User: Which surface does this nanobody cover on its target, TonB from Achromobacter pestifer?

Target: MAYAGQVKARIETALSTLDDTVTQRLRAAEPQAGAAQSWVARVWVDRHGTLSGLELDEQAGSAVERELRALLVGMPIGESPPEKLRLPIIMRLDWTEAPPPGNAEGTPPVVPH

Starting nanobody: EVQLAESGGGLVEPGGSLRLSCAASGRGVIFDYMGWGRQAPGKQRELVATINLGGIAYYVDSVKGRFTISRDNAKNTVYLQMNSLKPEDTAVYYCNANASRRGEPPEESWGQGTQVTVSS

Here is the predicted structure of the unmutated complex.
């Protein structure tokens, strides 16, 4: 499973570096607000080492799946898969957004322009 | 069945520019990423640039800074703006698309190709 672990790590690295806009869309798409963000995913990688497909279990909701596909599919993994790799790879993906500030007072004002 | 329609090739002097276009169609598929490959005479086909649904682009080093890939998701159309063209860019350029249906392996498709020639 060494290759599958590399794919998972690459995906979770990408999930850990999301900008605020993508983070807000994922948060809004999650069916249970405030729950830990964890998904069971089916992942395909092509012979060039590119993430070629991604599906989640239906309980994650189609909006979350669409956001993750738009973000992740087309991403290079780095190494080509072994020829005997079974596809799809089934994995659990964990996403932990940055914890909120301990005191959220003084939210910066939104400046027009 | 996926169909890809390329256009925009031609003859241009070194330092010139060309813009390639490719429209993709297929019943019941999502084009998660689209891109361009090229095949120079006597060489293997290579991927040049890809762009996913989210607009994230990837390039081979030889074209970075000179080529820009973009897509119109409403039209399933991908574009390659090629600037600062060199004789080494001479090749047949092929549209590439990754099409998927839920529950099925993704399917890679290639277009018929459009000739780009950079010559003084």
């Amino acid at each position: 499973m060494a290759y599958a672990g590399q794919v998972k790590a690459r995906i979770e690295t990408a999930l850990s570096t999301l900008d605020d806009t993508v983070t807000q869309r994922l948060r809004a798409a999650e069916p249970q607000a405030g729950a830990a963000q964890s998904w069971v995913a089916r992942v395909w990688v092509d012979r060039h080492g590119t993430l070629s497909g991604l599906e989640l279990d239906e309980q994650a909701g189609s909006a979350v799946e669409r956001e993750l596909r738009a973000l992740l599919v087309g991403m290079p993994i780095g190494e080509s898969p072994p020829e005997k790799l079974r596809l799809p790879i089934i994995m659990r993906l964990d996403w932990t957004e940055a914890p909120p500030p301990g005191n959220a007072e003084g939210t910066p004002p939104v400046v027009p322009h | 069945e996926v169909q890809l329609a390329e256009s925009g090739g031609g003859l241009v002097e070194p330092g010139g520019s060309l813009r390639l276009s490719c429209a993709a169609s297929g019943r019941g598929v999502i084009f998660d990423y689209m891109g361009w490959g090229r095949q120079a005479p006597g060489k293997q086909r290579e991927l040049v640039a890809t762009i996913n649904l989210g607009g994230i682009a990837y390039y081979v080093d030889s074209v970075k800074g000179r080529f820009t890939i973009s897509r119109d998701n409403a039209k399933n159309t991908v574009y390659l703006q090629m600037n600062s063209l060199k004789p080494e860019d001479t090749a047949v350029y092929y549209c590439n698309a990754n099409a998927s249906r839920r529950g099925e392996p993704p399917e890679e498709s290639w277009g018929q190709g459009t000739q780009v020639t950079v010559s003084s």

Advisor: It covers a strand region from target Trp44 to Leu56, a helix bearing Glu65, Arg69 and Ala70, and the loop from Val73 to Pro76. Numbering is sequential along each chain. Every structure and outcome here is computed, and none is measured. Each variant is compared with the reference, the best design so far, and replaces it only by improving on it.

User: Judge the variant with arginine in place of Gly103 and serine in place of Pro106, both in CDR3: does binding drop?

Advisor: Yes, predicted binding drops sharply. In the reference, Gly103's backbone hydrogen-bonds to target Glu55, and Pro106 rests against target Trp44 and Ser52. The variant has no reliable pose, and neither substitution can be singled out.

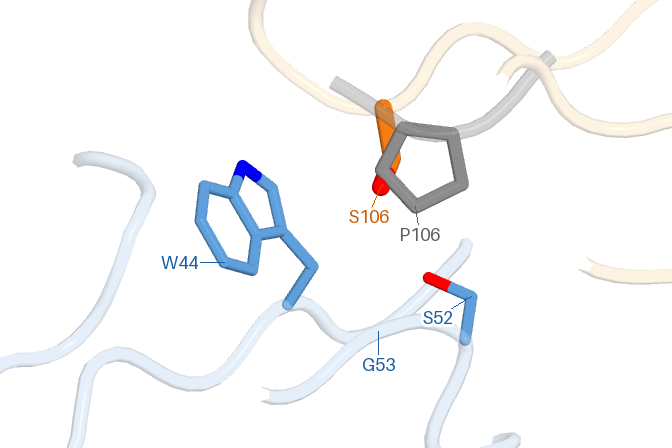
Serine in place of Pro106 near target Trp44 and Ser52, with the old side chain gray, the new one orange and target residues blue. Each close-up shows one of several predicted models, with close polar atoms joined by dashes; only those that persist from model to model count as bonds in the text.

User: True or false: glycine in place of Pro106 strengthens binding.

Advisor: False; predicted binding weakens, and the pose is again uncertain. Proline probably both stiffens the loop and offers target Trp44 a nonpolar surface, whereas glycine does neither.

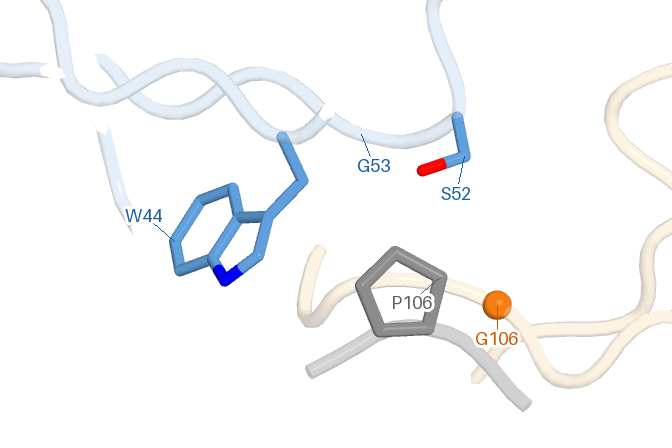
Glycine in place of Pro106, near target Trp44 and Ser52.

User: Would valine in place of Tyr33, in CDR1, be a step backward?

Advisor: No, a predicted step forward, and this becomes the reference. Tyrosine hydrogen-bonds to target Asp46 and touches Thr50, Ser52, Val73 and Gly74. Valine keeps only the nonpolar contact with Val73, so the contacts leave the gain unexplained.

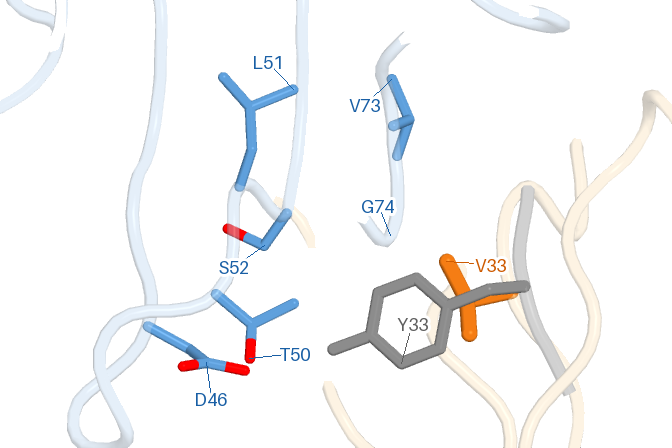
Valine in place of Tyr33, near target Asp46, Thr50 and Val73.

User: Is it true that valine in place of Ile56, in CDR2, and isoleucine in place of Arg102, in CDR3, would leave binding unaffected?

Advisor: No, predicted binding falls steeply. Ile56 lies against target Leu71. Arg102, though close to the like charge of target Arg42, contacts Glu55, hydrogen-bonds to Leu56's backbone and forms a salt bridge with Glu65. No dependable pose emerges. Losing that charge may matter, but both positions change together.

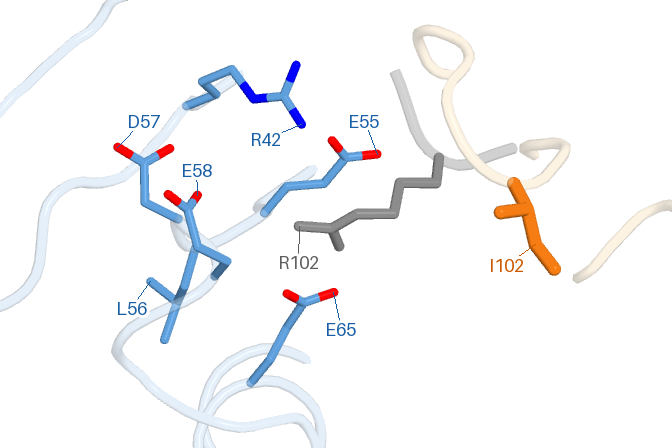
Isoleucine in place of Arg102, near target Glu55, Leu56 and Glu65.

User: Explain what serine in place of Asn98, in CDR3, and aspartate in place of Pro106 do to binding.

Advisor: They severely impair predicted binding, leaving no trustworthy pose. In the reference, Asn98 hydrogen-bonds to the backbone of target Ser52. Serine may be too short for that, and charged aspartate may be a poor partner for target Trp44.

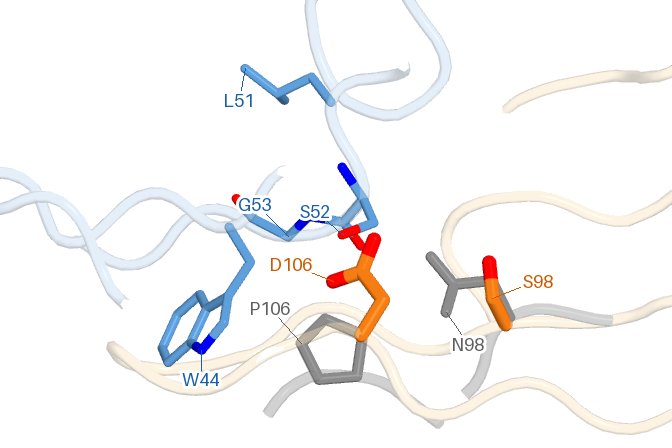
Aspartate in place of Pro106 and serine in place of Asn98, overlaid on the earlier pose near target Trp44 and Ser52.

User: Would phenylalanine in place of Ala99, in CDR3, make a stronger or a weaker candidate?

Advisor: Neither; it is predicted to be about equivalent, so the reference stays. Neither side chain touches the target consistently, so the ring apparently has nothing to grip.

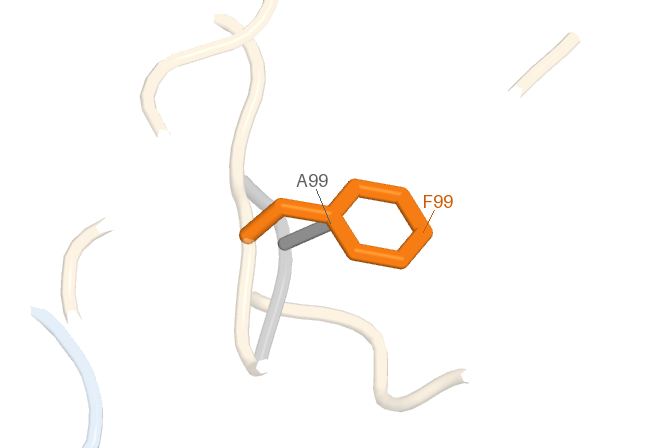
Phenylalanine in place of Ala99, with no target residue close enough to draw.

User: Judge serine in place of Arg102: does binding drop?

Advisor: Yes, predicted binding drops heavily. Serine merely grazes target Glu55, and the Glu65 salt bridge and Leu56 hydrogen bond disappear. This lone substitution suggests that the acidic patch needs a long, positive side chain.

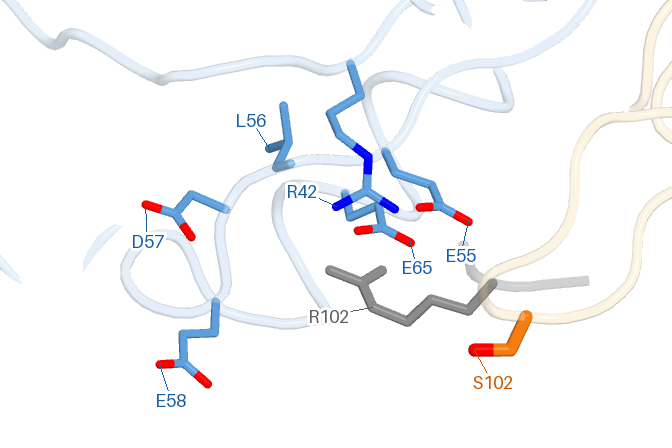
Serine in place of Arg102, near target Glu55, Leu56 and Glu65.

User: True or false: threonine in place of Asn52, in CDR2, with glycine in place of Ser100, in CDR3, strengthens binding.

Advisor: False; predicted binding gets weaker. Asn52 hydrogen-bonds to the backbone of target Ala70 and Val73, whereas threonine only leans on Gly74, which binder Val33 now also touches. Glycine gives up a faint contact with target Arg69. The lost hydrogen bonds are the likelier cause, though untested separately.

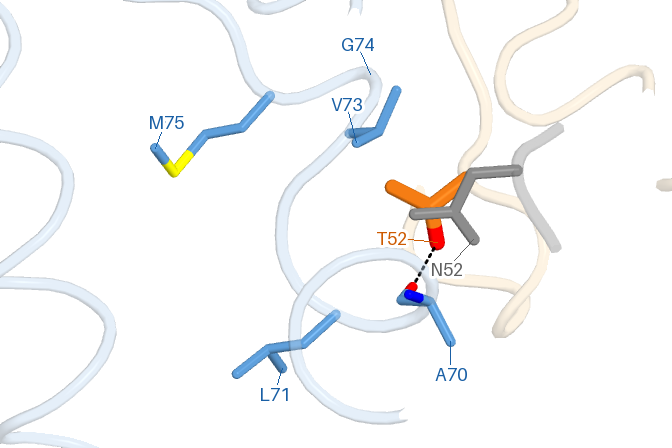
Threonine in place of Asn52, near target Ala70, Val73 and Gly74.

User: Would alanine in place of Val33 and tyrosine in place of Glu108, in CDR3, be a step backward?

Advisor: Yes, predicted binding worsens greatly. Alanine still touches target Val73, position 108 has no lasting contact either way, and binder Tyr58 gains one with target Gly74. These contacts do not account for the loss.

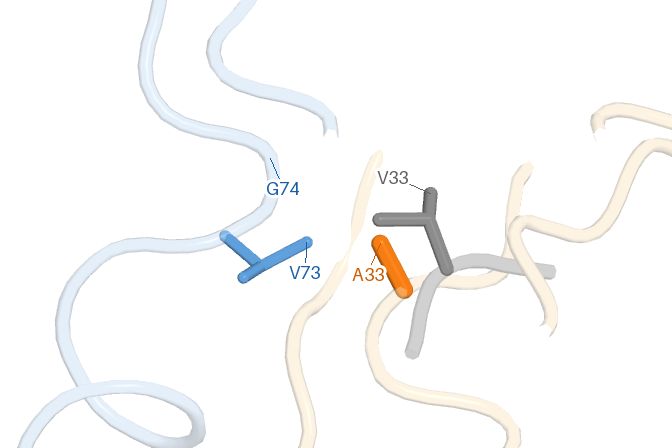
Alanine in place of Val33, near target Val73 and Gly74.

User: Is it true that asparagine in place of both Gly54, in CDR2, and Pro106 would leave binding unaffected?

Advisor: No, predicted binding falls a long way, and the pose is unresolved. In the reference, Gly54 shares a backbone hydrogen bond with target Ala70. Removing proline is a plausible cause, given the earlier result with glycine in its place.

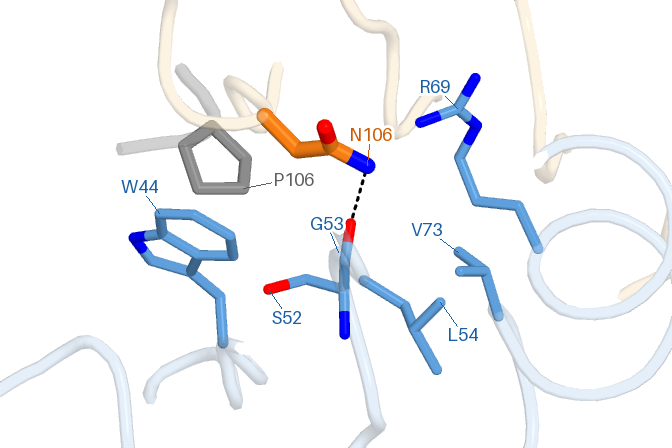
Asparagine in place of Pro106, near target Trp44 and Ser52.

User: Explain what tyrosine in place of Asn52 and asparagine in place of Gly54 do.

Advisor: They enhance predicted binding, giving a new reference with a shifted pose. Tyr52 trades asparagine's backbone bonds for a hydrogen bond to target Asp46 and packing across Asp46, Thr50, Ser52, Val73 and Gly74. Asn54 nestles against target Val73 and Gly74, its backbone bonding to Val73 instead of Ala70.

Binder Leu53 gains target Arg69 and Val73, binder Val33 moves from Val73 to Ser52, and binder Asn98 loses its hydrogen bond. Broader packing may explain the gain, but the credit belongs to the pair.

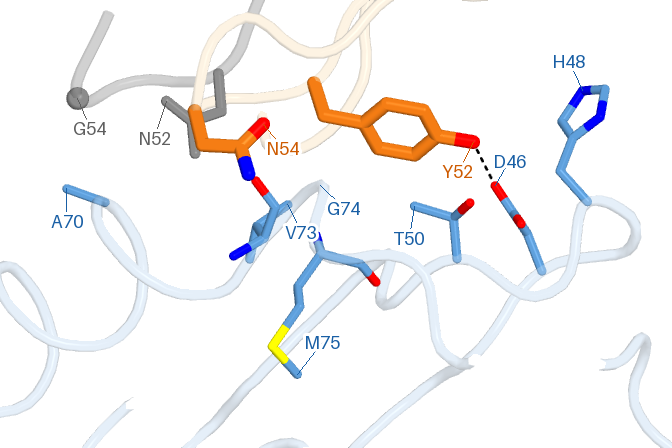
Tyrosine in place of Asn52 and asparagine in place of Gly54, near target Asp46, Val73 and Gly74.

User: Would tyrosine in place of Val33 and threonine in place of Tyr52 make a stronger or a weaker candidate?

Advisor: Neither; predictions put it about level, and the reference stays. The pose shifts, and Tyr33 takes over the hydrogen bond to target Asp46 and most of Tyr52's packing. Thr52 bonds to the backbone of target Ala70. Apparently either position can supply this patch with a tyrosine.

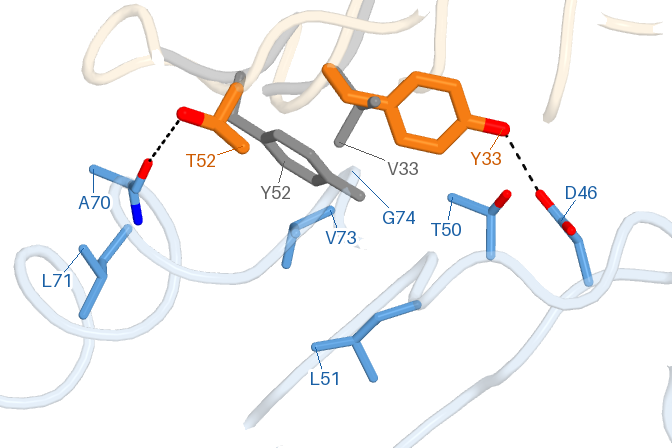
Threonine in place of Tyr52 and tyrosine in place of Val33, with the old binder overlaid on the new pose near target Asp46 and Ala70.

User: Judge phenylalanine in place of Tyr52 with glycine in place of Tyr58, in CDR2: does binding drop?

Advisor: Yes, predicted binding plunges, with no credible pose. Phenylalanine lacks the hydroxyl for target Asp46, and glycine cannot reproduce Tyr58's packing on target His48 and Thr50 or its hydrogen bond to Thr50. Either loss could matter.

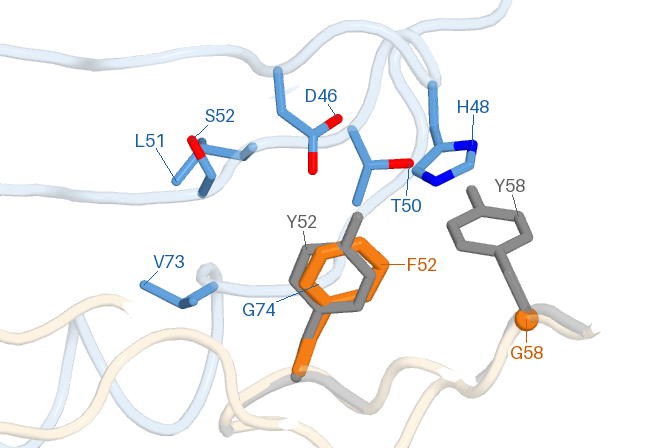
Phenylalanine in place of Tyr52 and glycine in place of Tyr58, overlaid on the earlier pose near target Asp46, His48 and Thr50.

User: True or false: alanine in place of Tyr52, with lysine in place of Pro105 in CDR3, strengthens binding.

Advisor: False; predicted binding is much weaker. Alanine keeps none of tyrosine's contacts, the pose shifts, and binder Asn54 loses its bond to target Val73. Lysine lies against target Trp44, which proline only brushes, but that seemingly cannot compensate.

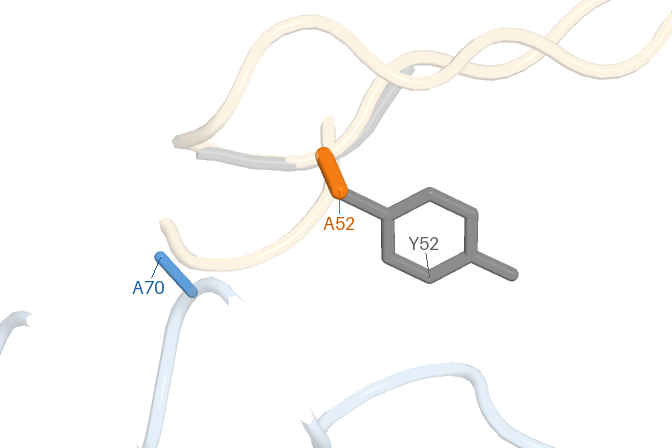
Alanine in place of Tyr52, with the old binder overlaid on the new pose near target Ala70.

User: Would arginine in place of Tyr58 and methionine in place of Arg102 be a step backward?

Advisor: Yes, predicted binding worsens. Arg58 retains the contact with target His48 and the hydrogen bond to Thr50. Methionine touches target Glu65 but loses the reference's salt bridges to Glu55 and Glu65 and its bond to Leu56, suggesting that length cannot replace charge.

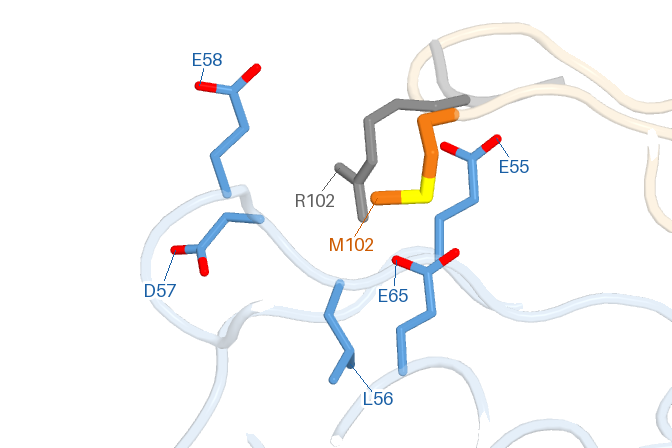
Methionine in place of Arg102, near target Glu55, Glu58 and Glu65.

User: Is it true that asparagine in place of Tyr52 and tyrosine in place of Arg102 would leave binding unaffected?

Advisor: No, predicted binding drops markedly, and no pose is convincing. The pair removes both the ring beside target Asp46 and the charge facing Glu55 and Glu65. An earlier reference tolerates Asn52, so suspicion falls more on losing arginine.

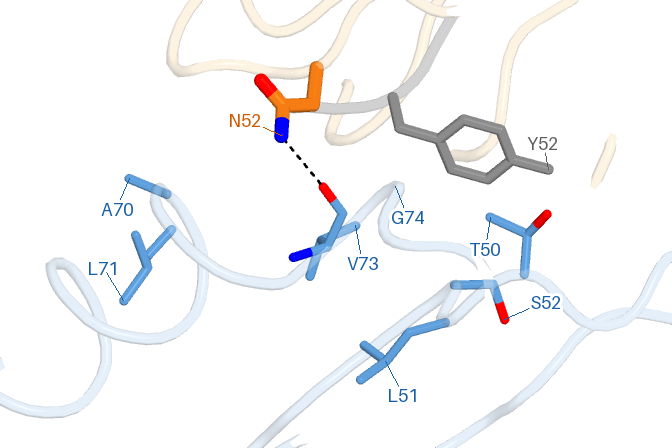
Asparagine in place of Tyr52, near target Thr50, Val73 and Gly74.

User: Explain what glycine in place of Ser100 and arginine in place of Gly103 do.

Advisor: They enhance predicted binding, and this becomes the reference. Glycine sheds only a marginal contact with target Arg69. Arg103 keeps the backbone bond to target Glu55 and adds packing and a salt bridge with Glu58, while binder Arg102 gains packing on Glu65. Extra positive charge plausibly suits this patch, though neither substitution is tested alone. Each also appears in an earlier, weaker pair, so context matters.

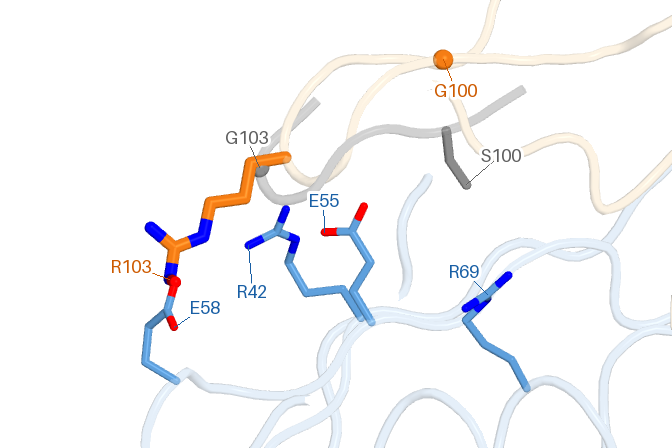
Arginine in place of Gly103 and glycine in place of Ser100, near target Glu55, Glu58 and Arg69.

User: Which design is best overall?

Advisor: That last variant, which has a confidently modelled interface and is predicted to bind far better than the start. It carries Val33, Tyr52, Asn54, Gly100 and Arg103.

Final nanobody: EVQLAESGGGLVEPGGSLRLSCAASGRGVIFDVMGWGRQAPGKQRELVATIYLNGIAYYVDSVKGRFTISRDNAKNTVYLQMNSLKPEDTAVYYCNANAGRRREPPEESWGQGTQVTVSS

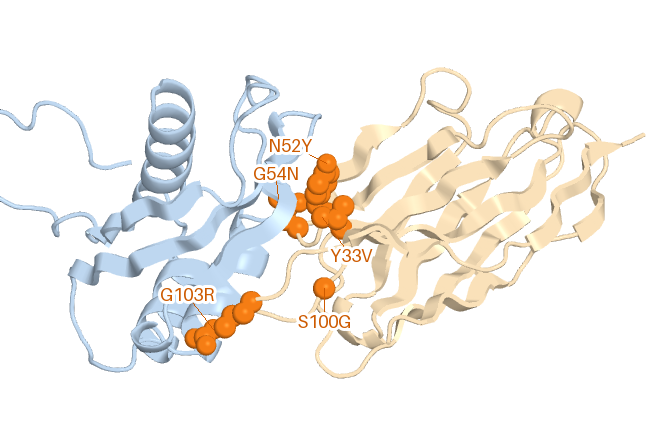
The final complex, with the target pale blue, the binder pale orange and side chains that differ from the start as orange spheres.

User: What does this target want from a binder?

Advisor: The predictions favor arginine at binder position 102, probably joined by another at 103, facing target Glu55, Glu58 and Glu65. They favor a tyrosine reaching target Asp46, from position 52 or alternatively 33, and proline at 106 against target Trp44.

Around these, the best model has binder Asp32 paired with target Arg69, Leu53 and Asn54 against target Val73, and Tyr58 against target His48 and Thr50. The predictions argue against neutral residues at 102, replacing Pro106, or removing Tyr52 without supplying another tyrosine, and they show no benefit from an aromatic ring at 99.